Nanobody variants against an archaeal acyl carrier protein

Target, an acyl carrier protein from Archaea: MTLDEEFKKQTVQLIEQTLELYKSAGVSPRIGEVWDVKNIGDFLCGFFVGEMVGSALSAFQVYHHREPTADEHMEIVNLVENYSKLIQEFFAKFN

Starting binder, a 122-residue nanobody (VHH): QVQLQESGGGLVQAGGSLRLSCAASGTISNIFLMGWYRQAPGKERELVASIFEGGLTDYADSVKGRFTISRDNAKNTVYLQMNSLKPEDTAVYYCAVIEDYSSYRNGEYDYWGQGTQVTVSS

The predicted pose of the binder on its target:
């Protein structure tokens, strides 16, 4: 099965709106204080990607009342990965 | 095939405003990104502003606060409101479209418009 077109649209909007929030509001300085990581920019990329995939999977259950198939799960991941270049460029600023 | 029709260019005095439009038509399944690029004589083409399908915007530092990009998804049209224009904004402005995310990841623009001249006199 493939993702419903309206679900994809909502997921894309979630990703873009959340990234805009980070751009306008910034990132808590406590993240670097709490998480002792080698590369803070890479950590923030993973944090953001995990947040988006997790949120989309939760929304999927609300929308469909079932777990996604393996193909549907991969489509959700791909929707987030479509923004990989933009996400990496944005969070590289924190290195 | 997608066709891009630009409009709204012209001559304006410094401090003035212009509104550019770019309508995409043809066989369109999706438009991931629409943007405006400009090229001044003797310079390389540079990004001015872009807008993603979900509404996320990006601007060149030189135009932030002066230019506003917006998009009418129903009409597949992107707009560039240009305020507080300066002589250094003089360029040919091009509309560009990326149809899908694989093209975006590869840094590939699928379609370009013919360009519209913007001339800002002092």
């Amino acid at each position: 099965m493939t993702l419903d077109e309206e679900f994809k649209k909502q997921t894309v909007q979630l990703i873009e709106q959340t990234l805009e929030l980070y751009k306008s509001a910034g990132v808590s300085p406590r993240i670097g204080e709490v998480w002792d990581v080698k590369n803070i920019g890479d950590f923030l990329c993973g944090f953001f990607v995990g947040e988006m995939v997790g949120s989309a999977l939760s929304a999927f259950q609300v929308y469909h009342h079932r777990e996604p198939t393996a193909d549907e799960h991969m489509e959700i991941v791909n929707l987030v990965e479509n923004y990989s270049k933009l996400i990496q460029e944005f969070f590289a600023k924190f290195n | 095939q997608v066709q891009l029709q630009e409009s709204g260019g012209g001559l304006v005095q410094a401090g003035g405003s212009l509104r550019l439009s770019c309508a995409a038509s043809g066989t369109i399944s999706n438009i991931f990104l629409m943007g405006w690029y400009r090229q001044a004589p003797g310079k390389e083409r540079e990004l001015v502003a872009s807008i993603f399908e979900g509404g996320l915007t990006d601007y060149a530092d030189s135009v932030k606060g002066r230019f506003t990009i917006s998009r009418d998804n129903a009409k597949n049209t992107v707009y560039l409101q240009m305020n507080s224009l300066k002589p250094e904004d003089t360029a040919v402005y091009y509309c560009a479209v990326i149809e899908d995310y694989s093209s975006y990841r590869n840094g590939e623009y699928d379609y370009w418009g013919q360009g519209t001249q913007v001339t800002v006199s002092s």

The site is a helical surface of the target. From the binder's CDR2 loop, G54, G55 and L56 form backbone hydrogen bonds with target E16, and T57 forms one with K23. Binder F52 lies against target E16, Y83 and L86, E53 against V12, and L56 against E16, E20 and L86. F32 in CDR1 meets target Y83, while Y101 and Y104 in CDR3 meet target N82 and K85, respectively. Numbering runs sequentially along each chain and follows no antibody scheme.

All structures and effects on binding here are computed, and none is measured. Each variant is built on the baseline, the best design so far, and compared with it.

1. Swapping in G54A+Y101W is predicted to leave the nanobody about as good a binder as before. A54 keeps the backbone hydrogen bond to target E16 and, with its added methyl, rests against V12, Q13 and E16. W101 meets target N82 as the tyrosine does. The extra contact brings no net gain, so the starting design remains the baseline.

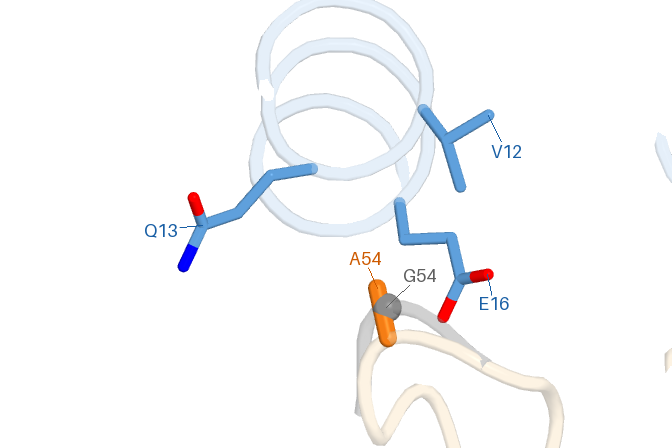
G54A beside target V12, Q13 and E16, with the old side chain in gray, the new one in orange and target residues in blue. Each close-up shows one of several predicted models, with close polar atoms joined by dashes; the discussion ignores those that don't recur across predictions.

2. The model suggests that Y101W+R105L leaves affinity far lower than before. In the baseline, Y101 sits against target N82, and R105, also in CDR3, grazes target E81 and S84. The variant cannot be placed reliably on the target. Since Y101W is tolerated in variant 1, suspicion falls on R105L, which removes a positive charge near the acidic E81.

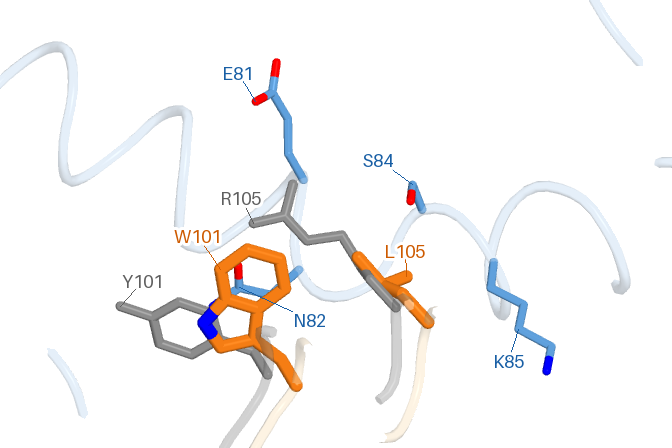
Y101W+R105L with target E81, N82, S84 and K85.

3. Following G54A+Y101W+R105L, the binder is expected to bind less tightly. Its position is again uncertain, so no new contacts can be read. Only R105L separates it from variant 1, which strengthens the case that leucine suits this polar patch poorly. Only G54A separates it from variant 2, and the smaller loss suggests some help from the alanine.

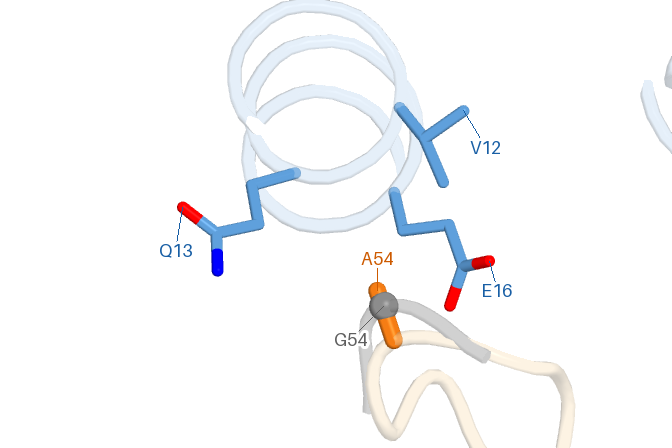
G54A with target V12, Q13 and E16.

4. Change: L56A+G107E. Predicted effect on the binder's hold: looser. No dependable complex emerges. Alanine is probably too short to replace L56 against target E16, E20 and L86, while glutamate adds bulk and charge at a CDR3 glycine that only brushes target K85. Either could be responsible, and neither is kept.

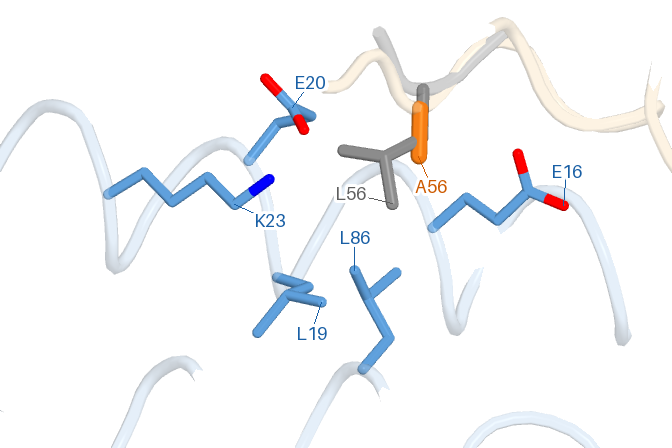
L56A among target E16, L19, E20, K23 and L86.

5. When F32N+G54K+T57Y is modeled, the complex is greatly destabilized. The changes remove the ring that meets target Y83 and put large side chains at two CDR2 positions that make backbone hydrogen bonds with target E16 and K23. Crowding of that loop is plausible, but without a trustworthy structure the cause stays open.

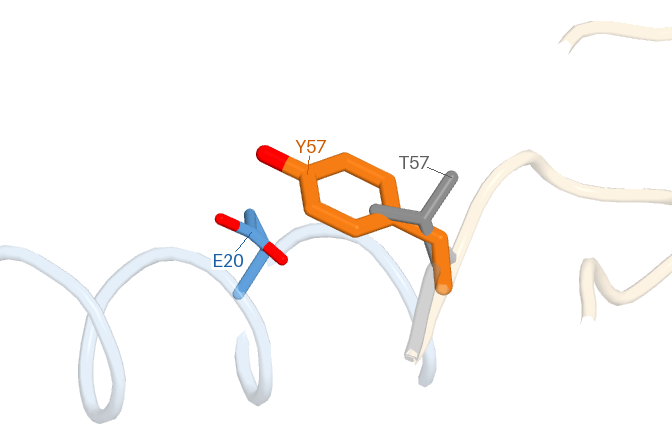
T57Y near target E20, with the variant overlaid on the baseline's bound position.

6. In terms of predicted binding, L33A+G54A makes the binder superior to the baseline. A54 again settles against target V12, Q13 and E16 while keeping its backbone hydrogen bond, and binder E53 gains a backbone hydrogen bond to E16. Position 33 in CDR1 has no consistent target contact as leucine or alanine, so any contribution is presumably indirect, perhaps through how the loops sit. Both changes enter the baseline.

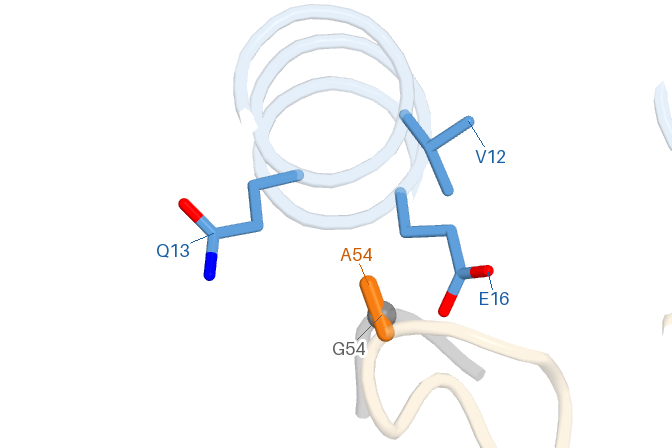
G54A next to target V12, Q13 and E16.

7. Swapping in I98L+Y101S+R105K, all in CDR3, is predicted to give a stronger binder. S101 keeps the contact with target N82 and adds a hydrogen bond to it. Where arginine only grazes target E81, K105 lies against it and forms a salt bridge. Position 98 makes no lasting target contact before or after, and binder F52 loses its contact with target Y83. The new polar interactions plausibly explain the gain, though no change is isolated. All three are carried forward.

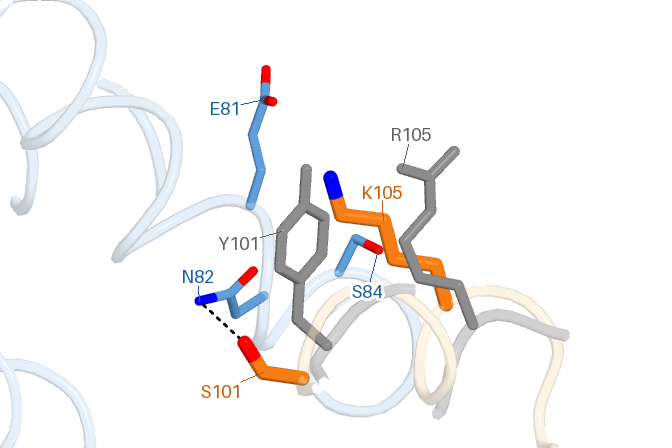
Y101S+R105K with target E81, N82 and S84.

8. The model suggests that A54H+L56N+D58L leaves affinity far below the baseline's. Beforehand, these CDR2 residues form a row of contacts: A54 with target V12, Q13 and E16, L56 with E16 and E20, and D58 with L86. The variant finds no well-defined placement. Removing D58's charge might ease repulsion from target E89, but any such benefit is outweighed, perhaps by bulk at 54 or lost hydrophobic surface at 56.

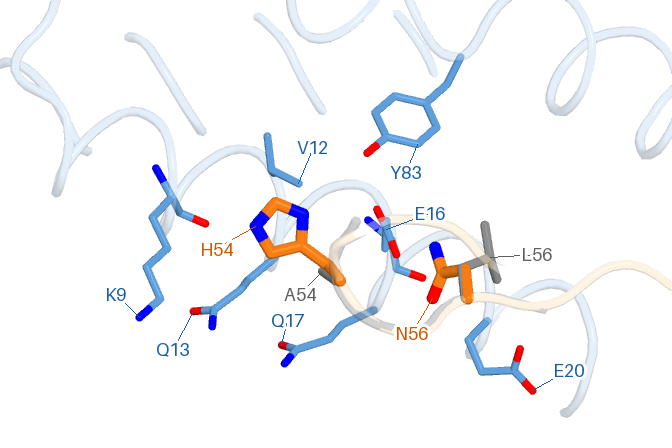
A54H+L56N overlaid on the baseline's bound position, near target V12, Q13, E16, E20 and Y83.

9. Following G55S+S101W, the binder is expected to bind more tightly. S55 preserves the backbone hydrogen bond to target E16. W101 gives up serine's hydrogen bond to target N82 but spreads across both N82 and Y83. Binder F32 loses contact with those same two residues, and K105 no longer lies against target E81. The broad indole may be taking over the patch from F32, although G55S could share the credit and tryptophan brings no evident gain in variant 1. Both changes join the baseline.

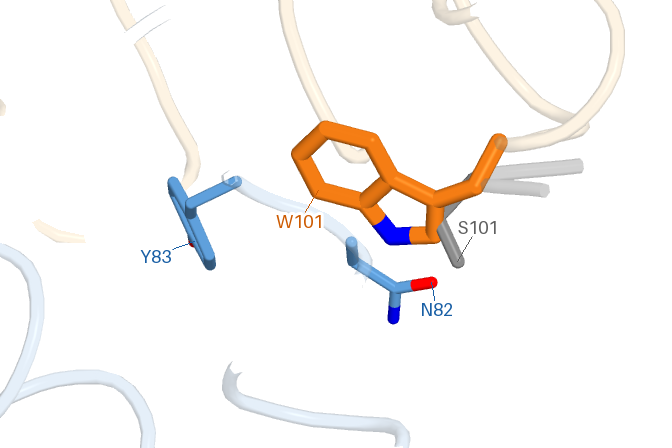
S101W with target N82 and Y83.

10. Change: L56I+Y104A. Computed effect on the binder's hold: much looser. In the baseline, L56 nestles among target E16, L19, E20 and Y83, and Y104 covers target K85 and L86. The variant's placement is too uncertain to show what replaces these contacts. Loss of the aromatic ring is a likely cost, and isoleucine's branching near the backbone may also fit poorly.

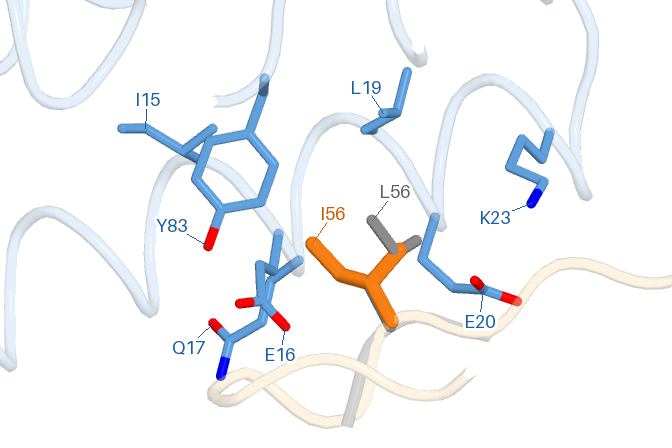
L56I overlaid on the baseline's bound position, among target E16, L19, E20, K23 and Y83.

11. When L56Y+G107K is modeled, the complex is strongly destabilized. Y56 keeps the backbone hydrogen bond and the contacts with target E16, L19 and E20, and reaches K23 and L86 in place of Y83. Binder D58 loses target L86, while F32 regains N82 and Y83. K107 holds no regular contact, where glycine brushes target K85. Tyrosine may displace its neighbors, or lysine may be repelled by K85, but the contacts do not account for so large a loss.

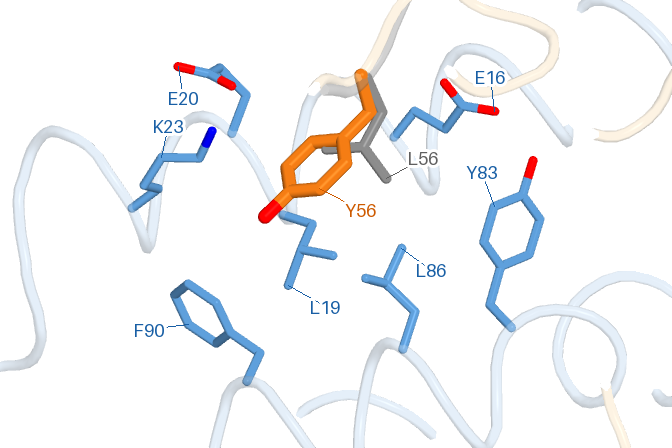
L56Y among target E16, L19, E20, K23, Y83, L86 and F90.

12. In terms of predicted binding, A54K+D58Q makes the binder far inferior to the baseline. There, A54 fits against target Q13 and E16, and D58 forms a salt bridge with target K23 as well as touching L86. No reliable arrangement is found for the variant. Glutamine cannot keep the salt bridge, and lysine may be too long for position 54 despite the opposite charge on nearby E16.

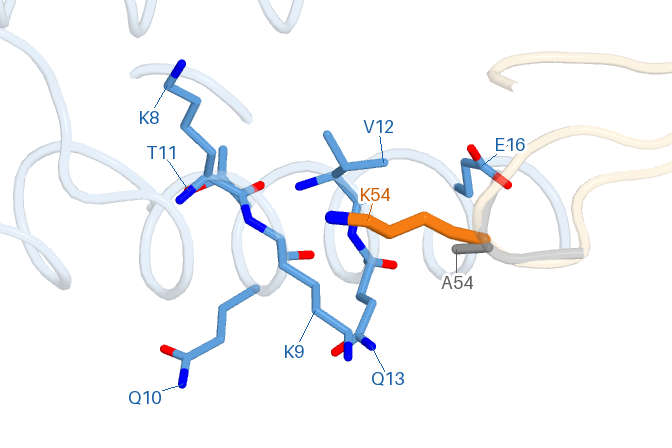
A54K overlaid on the baseline's bound position, near target K9, V12, Q13 and E16.

13. Swapping in F52Y+D58E is predicted to leave a much weaker binder. Both new residues still touch target L86, and E58 retains the salt bridge with target K23 while no longer sitting close to E89. These contacts do not explain the result. An added hydroxyl and an added methylene may simply be hard to accommodate around L86.

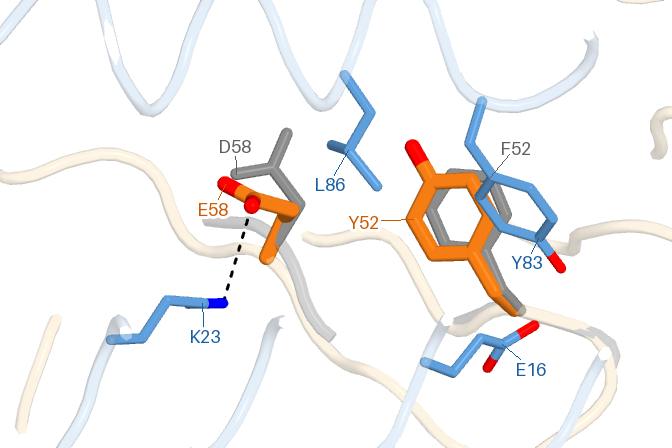
F52Y+D58E with target E16, K23, Y83 and L86.

14. The model suggests that F52L+W101I leaves affinity much lower than before. Smaller aliphatic side chains replace the rings that cover target L86 (from F52) and target N82 and Y83 (from W101), and the binder has no clear position on the target. Hydrophobic character alone seems insufficient at one or both sites.

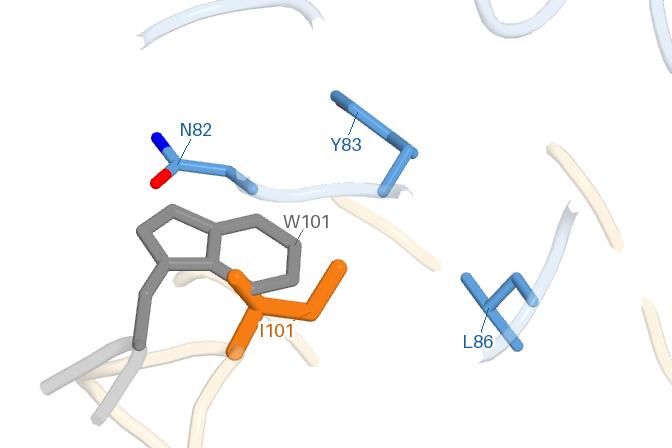
W101I with target N82, Y83 and L86.

15. Following F52V+T57S, the binder is expected to bind far less tightly. The bound geometry is unresolved. Serine could in principle keep T57's backbone hydrogen bond to target K23, whereas valine has much less reach toward target L86 than phenylalanine. F52V is therefore the likelier cause, though it is not tested alone.

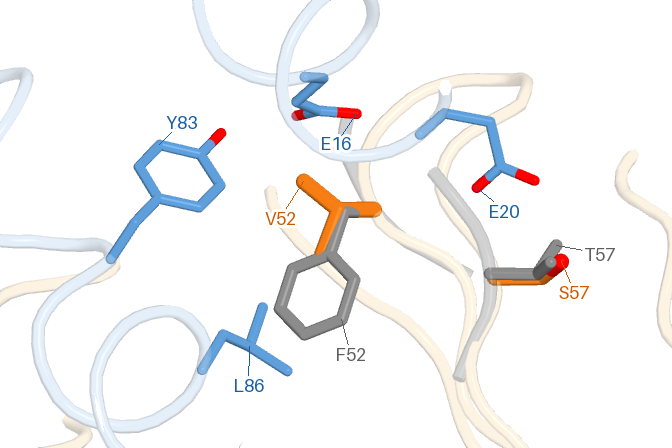
F52V+T57S overlaid on the baseline's bound position, with target E16, E20, Y83 and L86.

16. Change: A54D+T57R. Predicted effect on the binder's hold: far looser. The backbone hydrogen bonds to target E16 and K23 survive, D54 still meets Q13 and E16, and binder F32 regains target N82 and Y83. However, D54 places a negative charge beside E16, the residue on which CDR2's hydrogen bonds converge. That repulsion is a plausible cause, and a positive R57 near target K23 may add to it.

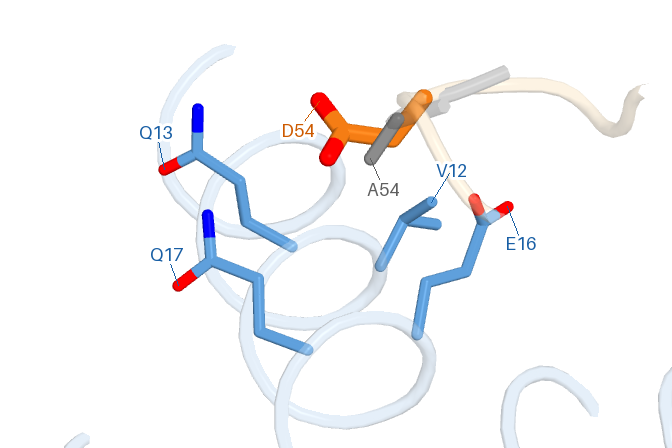
A54D beside target V12, Q13, E16 and Q17.

The best design overall is variant 9, which carries L33A+G54A+G55S+I98L+Y101W+R105K relative to the start. It is predicted to bind far better than the starting nanobody, and its interface is modeled with confidence.

Final sequence: QVQLQESGGGLVQAGGSLRLSCAASGTISNIFAMGWYRQAPGKERELVASIFEASLTDYADSVKGRFTISRDNAKNTVYLQMNSLKPEDTAVYYCAVLEDWSSYKNGEYDYWGQGTQVTVSS

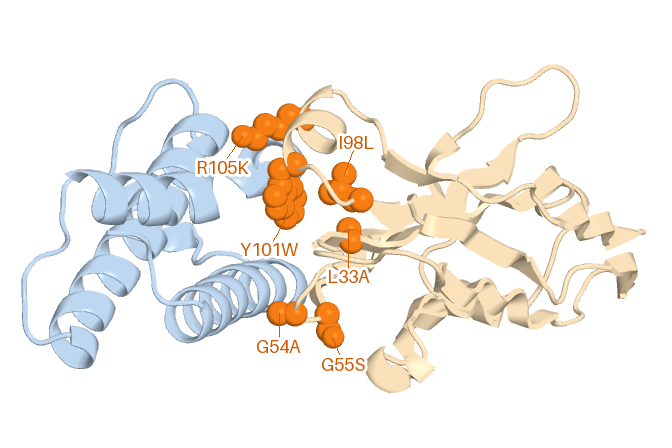
The whole final complex, with the target in pale blue, the binder in pale orange and side chains that differ from the start as orange spheres.

For this target, the predictions favor a CDR2 that grips through backbone hydrogen bonds, from binder positions 53 to 56 to target E16 and from 57 to target K23. Along that loop they favor a small alanine at 54 against target Q13 and E16, serine or glycine at 55, leucine at 56 among target E16, L19, E20 and Y83, and threonine at 57. Binder F52 and D58 both meet target L86, and D58 also pairs with K23. In CDR3, they favor aromatic rings, with W101 over target N82 and Y83 and Y104 over K85 and L86. Lysine suits 105, although in the final complex it contacts target N82 and has no salt bridge to E81.

The predictions disfavor variants with bulky or charged residues at binder positions 54 or 107, leucine at 105, isoleucine at 101, alanine at 104, or any tested replacement of F52, L56, T57 or D58, even a conservative one. These changes all come in combinations, so apart from R105L the warnings apply more firmly to the combinations than to any single residue.